Engineer: A proline ends a helix at this site, just before a loop leads into a strand. The target is a putative quinol monooxygenase from Alphaproteobacteria: MTQRDQLTAAEIRLIAIVQAKPGHEEAVADILKGAVELSRNEEGCLEYSLHRDREAAGRFVFIECWANADALAAHEQTAHFLHLGELLPQHIDGAVDILKLQSLY

The starting binder is a nanobody, numbered sequentially along its chain: QVQLQESGGGLVMTGGSLRLSCAVSGRTRIIFEMAWFRQAPGKEREFVSGMYLYSDKTYSADSVKDRFTISRDKTKNTVYLQMNSLKPEDTAVYYCAAGGLFRTSPPDSPESYAYWGQGTQVTVSS

Predicted complex (target, then binder):
């Protein structure tokens, strides 16, 4: 087993899906953008990118990869993560969907 | 942590109405979704209706969507289930459930909810 295989096996890959309320799309975009640089600078953050659905202007997607479960747990305790939890609720149209992924290829 | 207490159950005739209440106490600021589930004797617990607390968006199971309405009192930590046109097949223990801002299962799945009440019995007689 190579070192790369061990790191890949421990990695936590996920997407987070955020649905903005009608008319709140730009407010949500601004709120979500505010977390990107701080999250990318965290120890154990391997990927953290924010995307907007081209066909549904109010749907936003984070694509994330964390080195291990401890790194993800630490991320969830950061000020910038907790700040998202304070700002988002009034602007979104349902809970944030988290899909934790198993790579097939 | 978070406590949920259901009330309003009871015996009602077919065609009648009941309103269930779910009082939420404790660390209520961590609760963003609420739902009602029910369990009839010998059956699995099934989704009835749910809502995101910061919008008007609600979900209901197809079997009840024309008869049951979930709502809340924004000035209280209380969620309601208005049940109209009740049928004998609605007889069950009704449970209130609460979830956080982030979910890893669909909103009609019990796994999406971390906190549960004790249940209230609803019996619909012919």
């Amino acid at each position: 087993m190579t070192q790369r295989d061990q790191l890949t096996a421990a990695e936590i890959r996920l997407i987070a899906i955020v649905q903005a309320k009608p008319g709140h799309e730009e407010a949500v975009a601004d709120i979500l953008k505010g977390a990107v640089e701080l999250s990318r600078n965290e120890e154990g953050c391997l990927e953290y990118s924010l995307h907007r659905d081209r066909e549904a202007a109010g749907r936003f997607v984070f694509i994330e990869c964390w080195a291990n479960a401890d790194a993800l747990a630490a991320h969830e305790q950061t000020a910038h993560f907790l700040h998202l939890g304070e700002l988002l609720p009034q602007h979104i149209d349902g809970a944030v969907d988290i899909l934790k992924l198993q790579s097939l290829y | 942590q978070v406590q949920l207490q259901e009330s309003g159950g009871g015996l009602v005739m077919t065609g009648g109405s009941l309103r269930l209440s779910c009082a939420v106490s404790g660390r209520t600021r961590i609760i963003f979704e609420m739902a009602w589930f029910r369990q009839a004797p010998g059956k699995e617990r099934e989704f009835v209706s749910g809502m995101y607390l910061y919008s008007d968006k609600t979900y209901s199971a197809d079997s009840v969507k024309d008869r049951f309405t979930i709502s809340r009192d924004k000035t209280k930590n209380t969620v309601y289930l208005q049940m109209n046109s009740l049928k004998p097949e609605d007889t069950a223990v009704y449970y209130c459930a609460a979830g956080g801002l982030f979910r890893t299962s669909p909103p009609d799945s019990p796994e999406s909810y971390a906190y549960w009440g004790q249940g209230t019995q609803v019996t619909v007689s012919s």

Analyst: Every structure and binding outcome here is a computational prediction, not a measurement. Each variant alters the binder and is compared with the incumbent, the best design so far.

Engineer: What is the expected effect of asparagine in place of Tyr52, in CDR2?

Analyst: It is expected to diminish binding greatly. Tyr52 hydrogen-bonds to the backbone of target Pro89 and lies against Ile92, Gly94 and Ala95. Asparagine only grazes Gly94. It is polar too, but probably too short to cover the loop and reach that backbone.

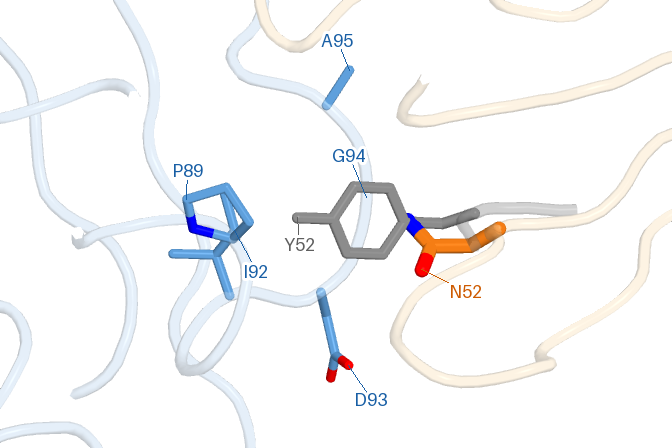
Asparagine in place of Tyr52 near target Pro89 and Gly94, with the old side chain gray, the new orange and the target blue. Dashes in these pictures mark polar contacts in a single prediction; the text follows the consensus of the predictions, so the two can differ.

Engineer: Gain, loss or neutral: tryptophan in place of Phe32, phenylalanine in place of Glu33 and histidine in place of Arg103?

Analyst: A large predicted loss. The two CDR1 residues originally touch target Pro89 and Ala95, while Arg103 in CDR3 forms a salt bridge with target Asp97. Histidine, shorter and mostly neutral, is a doubtful substitute, but no reliable pose emerges to locate the fault.

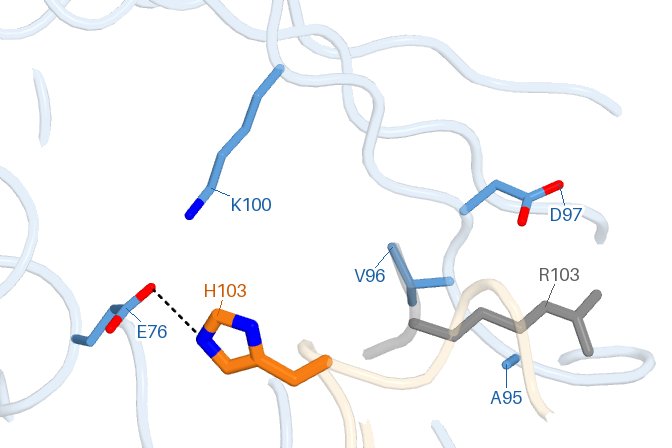
Histidine in place of Arg103, near target Val96 and Asp97.

Engineer: Would leucine in place of Glu33, methionine in place of Tyr54 and lysine in place of Leu101 give me a better binder?

Analyst: No, a far worse one is predicted, with no dependable pose. Tyr54 and Leu101 both rest on target Pro89 in the incumbent. Lysine may bring an unwelcome charge to that nonpolar surface, though any of the swaps could contribute.

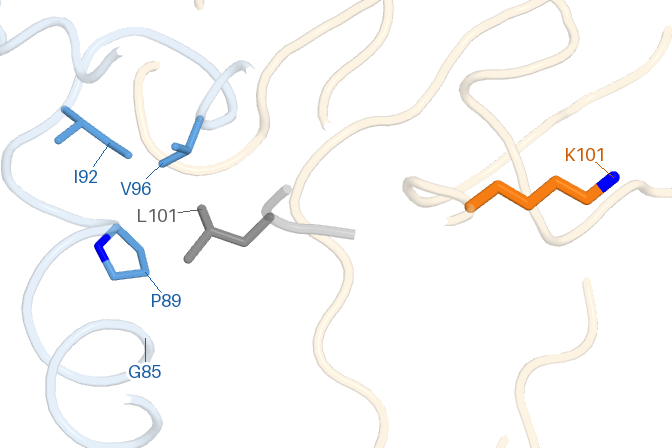
Lysine in place of Leu101, near target Pro89 and Val96.

Engineer: What's the verdict on histidine in place of Glu33, serine in place of Tyr52 and threonine in place of Tyr54?

Analyst: Unfavourable, with much weaker predicted binding. The tyrosines cover the target from Pro89 into the loop, and small hydroxyl side chains probably cannot replace that surface. The variant's own placement is uncertain.

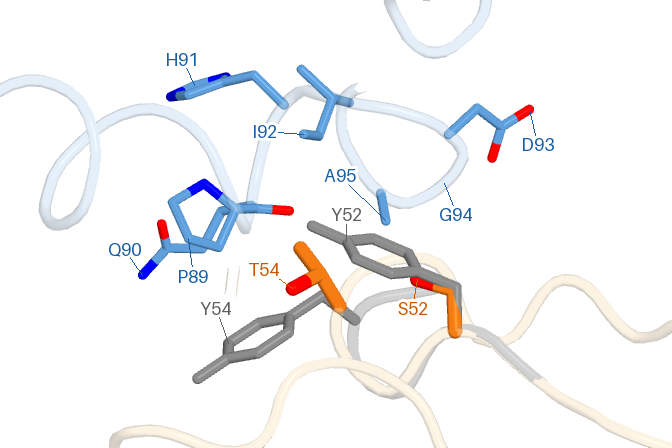
Serine in place of Tyr52 and threonine in place of Tyr54, along target Pro89 to Ala95.

Engineer: Are leucine in place of Phe32, tryptophan in place of Leu101 and alanine in place of Ser112 an improvement?

Analyst: Yes, a predicted improvement, and all three carry forward. Leu101 touches target Pro89, whereas tryptophan spreads across Phe81, Leu84, Gly85, Leu88 and Val96, keeping the backbone hydrogen bond to Val96. A broad ring suits this hydrophobic patch, though its contribution is not isolated. In the binder, Leu32 keeps the Pro89 contact, position 112 makes no lasting contact, and Lys57 gains a salt bridge to target Asp93.

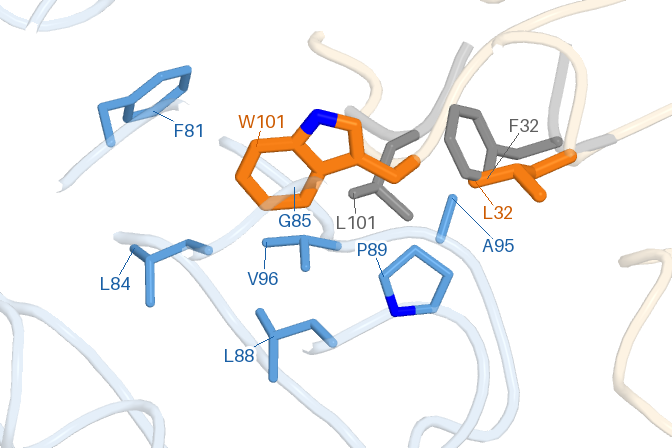
Tryptophan in place of Leu101 and leucine in place of Phe32, with target Phe81, Leu88 and Pro89.

Engineer: If built, would a variant with asparagine in place of Ser55, leucine in place of Trp101 and serine in place of Ala112 beat the incumbent?

Analyst: Probably not; it is predicted to fall far short, without a trustworthy pose. It gives up the ring on the target's helix and alters Ser55, which hydrogen-bonds to target Asp93. Two swaps merely restore starting residues, so Asn55 may share the responsibility.

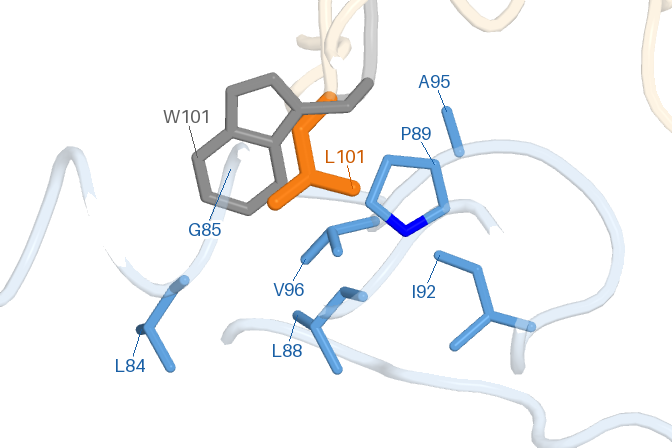
Leucine in place of Trp101, near target Leu84, Leu88 and Val96.

Engineer: What should I expect from glycine in place of Asp56, tyrosine in place of Thr104 and glutamate in place of Pro110?

Analyst: Enhanced binding is expected, making this the incumbent. Thr104 touches only target Ile98. Tyrosine also reaches Leu72, Glu76 and Lys100 and hydrogen-bonds to Glu76, so a ring with a polar tip seems suited to this mixed surface. The other two positions have no stable contacts but could act indirectly. Meanwhile, binder Tyr52 loses much of its hold on the loop, and binder Arg27 pairs with target Glu86.

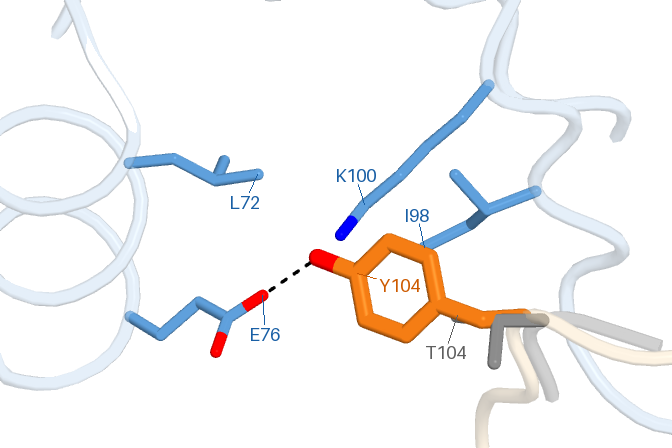
Tyrosine in place of Thr104, among target Leu72, Glu76, Ile98 and Lys100.

Engineer: How would you label tyrosine in place of Trp101, leucine in place of Phe102 and methionine in place of Tyr104?

Analyst: A large loss, as computed. Phe102 sits against target Phe81, Val96 and Ile98, between the other two aromatics. Shrinking or removing all three rings plausibly leaves that surface poorly covered, but the pose is too uncertain to tell.

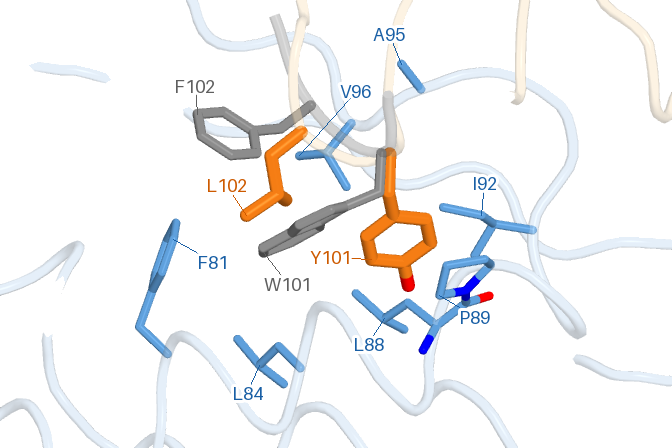
Tyrosine in place of Trp101 and leucine in place of Phe102, near target Phe81 and Val96.

Engineer: Would ordering proline in place of Tyr54 get me a better binder?

Analyst: Yes, a better one by prediction, so the proline stays. In the incumbent, Tyr54 lies against target Lys21, Pro22 and Asp93. Proline meets target Pro89 instead, and binder Tyr52 recovers its hydrogen bond and loop contacts, although the Arg27 salt bridge goes. The compact, rigid residue may help CDR2 seat itself.

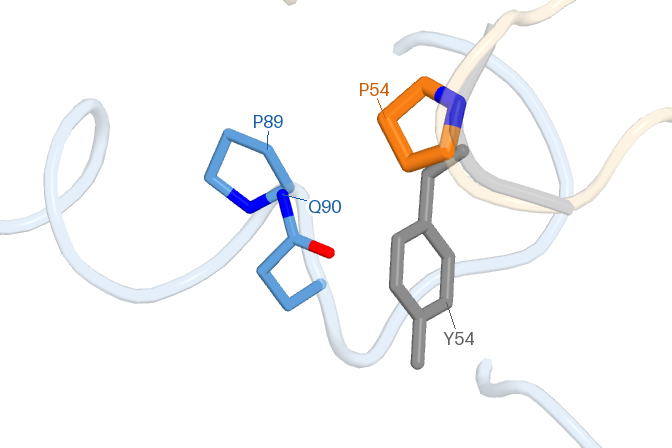
Proline in place of Tyr54, beside target Pro89 and Gln90.

Engineer: Your verdict on phenylalanine in place of Tyr59, methionine in place of Phe102 and leucine in place of Tyr104?

Analyst: Unfavourable, with weaker modelled binding. Met102 keeps target Phe81, Val96 and Ile98 but loses Glu76. Leu104 keeps Ile98 and Lys100 but loses Leu72 and Glu76, hydrogen bond included. Position 59 gives up only a faint touch on target Gly94. Nonpolar chains apparently preserve the core without matching the aromatics' reach.

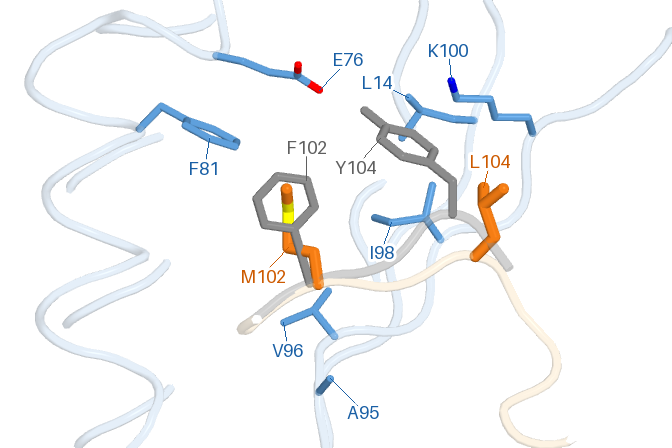
Methionine in place of Phe102 and leucine in place of Tyr104, near target Glu76, Phe81 and Ile98.

Engineer: Does lysine in place of Tyr104 improve binding?

Analyst: No, it is a large predicted regression, with no convincing pose. Lysine could in principle pair with target Glu76, but Lys100 is nearby too, and a flexible charged chain probably covers Leu72 and Ile98 poorly. This lone swap shows that position 104 matters.

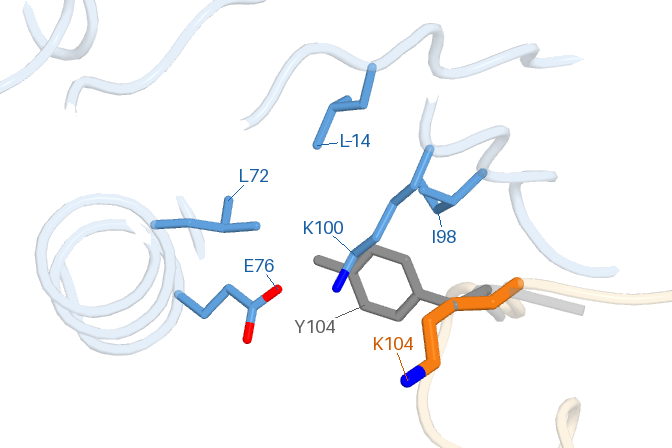
Lysine in place of Tyr104, near target Glu76, Ile98 and Lys100.

Engineer: Would isoleucine in place of Glu33, tyrosine in place of Pro54 and methionine in place of Arg103 beat the incumbent?

Analyst: Probably not; the prediction is far worse, and the pose unresolved. This undoes the helpful proline and changes the residue touching target Ala95. Methionine also lacks the charge for arginine's salt bridge to target Asp97.

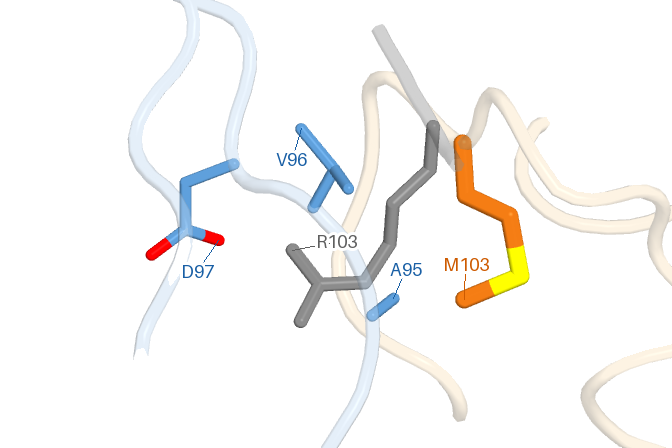
Methionine in place of Arg103, beside target Ala95 and Asp97.

Engineer: What is expected of tyrosine in place of Phe102, methionine in place of Arg103 and glutamine in place of Ser105?

Analyst: Greatly diminished binding is expected, with no firm placement. Ser105 only skims the target's strand. The Asp97 salt bridge is again impossible, and a hydroxyl at 102 may sit badly near target Phe81 and Ile98, but these effects cannot be separated.

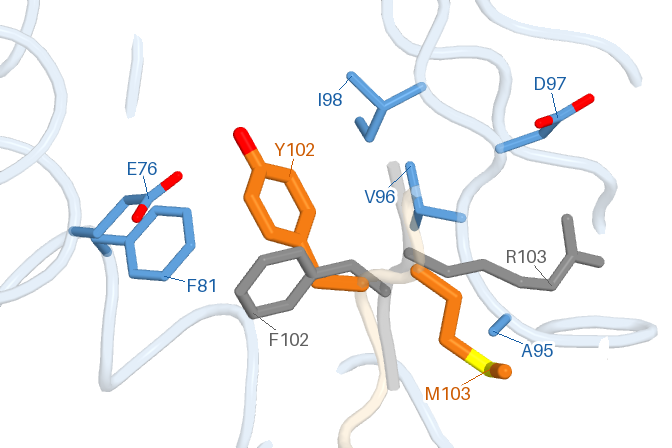
Tyrosine in place of Phe102 and methionine in place of Arg103, near target Phe81, Asp97 and Ile98.

Engineer: Gain, loss or neutral for arginine in place of Ser55, tryptophan in place of Phe102 and glutamate in place of Tyr104?

Analyst: A large computed loss, lacking a credible pose. Glutamate could repel target Glu76, which tyrosine hydrogen-bonds to. The larger residues might also crowd Ser55's spot beside target Asp93 and Phe102's beside Phe81.

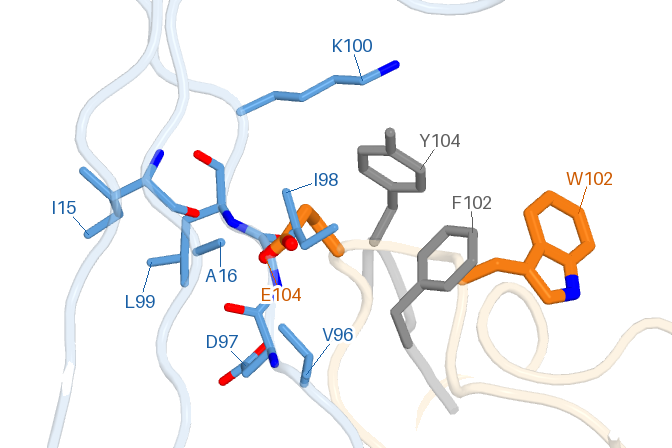
Tryptophan in place of Phe102 and glutamate in place of Tyr104, with target Val96, Ile98 and Lys100.

Engineer: Would I get a better binder with leucine in place of Tyr52, aspartate in place of Ser55 and histidine in place of Ser105?

Analyst: No, a much worse one is predicted. Leu52 retains only target Gly94, with no hydroxyl for the Pro89 backbone. Asp55 loses target Asp93, plausibly through charge repulsion, and His105 remains peripheral. Binder Pro54 and Lys57 also lose contact, suggesting that CDR2 loosens broadly.

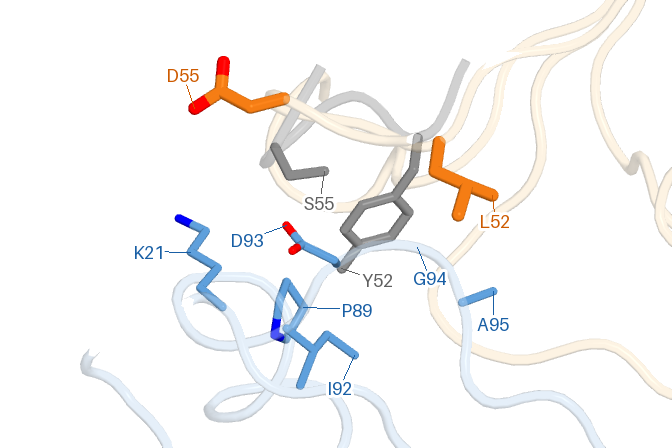
Leucine in place of Tyr52 and aspartate in place of Ser55, near target Pro89, Asp93 and Gly94.

Engineer: And the verdict on asparagine in place of Tyr52, threonine in place of Tyr59 and tryptophan in place of Tyr104?

Analyst: Strongly unfavourable for predicted binding. Asn52 trades tyrosine's contacts for a hydrogen bond to the backbone of target Asp93, and Thr59 makes no steady contact. Trp104 gains target Leu14 but loses Glu76. Since Asn52 fares badly alone, tryptophan's own effect remains unclear.

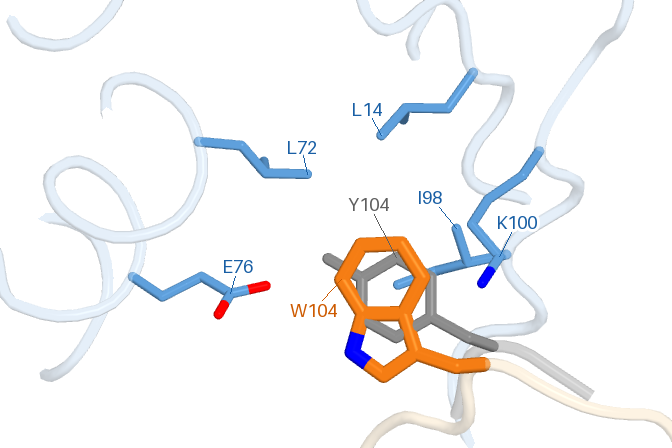
Tryptophan in place of Tyr104, among target Leu14, Leu72, Glu76 and Ile98.

Engineer: Are phenylalanine in place of Lys57, phenylalanine in place of Trp101 and tyrosine in place of Arg103 an improvement?

Analyst: No, a large regression is predicted, with the pose in doubt. Positive charges disappear beside target Asp93 and Asp97, and a smaller ring faces the hydrophobic patch. Any of these could matter.

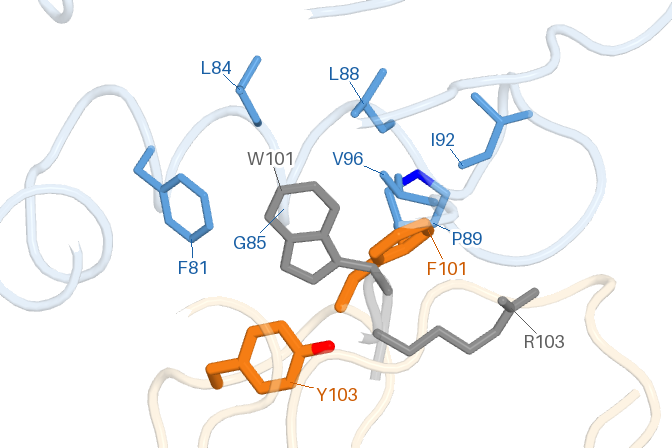
Phenylalanine in place of Trp101 and tyrosine in place of Arg103, with target Phe81, Leu88 and Val96.

Engineer: Which design is best overall?

Analyst: The one carrying Leu32, Pro54, Gly56, Trp101, Tyr104, Glu110 and Ala112, predicted to bind far better than the start, with a confidently modelled interface: QVQLQESGGGLVMTGGSLRLSCAVSGRTRIILEMAWFRQAPGKEREFVSGMYLPSGKTYSADSVKDRFTISRDKTKNTVYLQMNSLKPEDTAVYYCAAGGWFRYSPPDSEEAYAYWGQGTQVTVSS

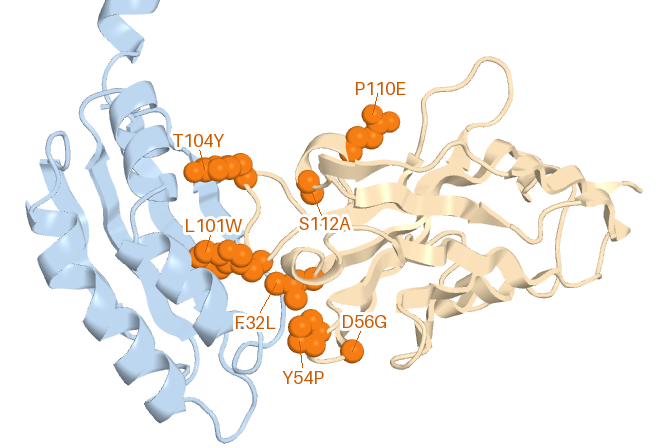
The final complex, with the target pale blue, the binder pale orange and side chains that differ from the start as orange spheres.

Engineer: What does this target want from a binder?

Analyst: The predictions favour a CDR3 whose backbone hydrogen-bonds to target Val96 and Ile98. Along it, they favour tryptophan at 101 for the hydrophobic helix face, phenylalanine at 102 against target Phe81, arginine at 103 for Asp97, and tyrosine at 104 to cover Ile98 and bond to Glu76. In CDR2, they favour tyrosine at 52 across the target's loop, proline at 54 against Pro89, and serine at 55 beside Asp93.

They argue against shrinking the binder's key aromatics, putting charge at 104 or removing Arg103. Only positions 52, 54 and 104 have single-swap evidence; the other preferences are inferred from combined swaps.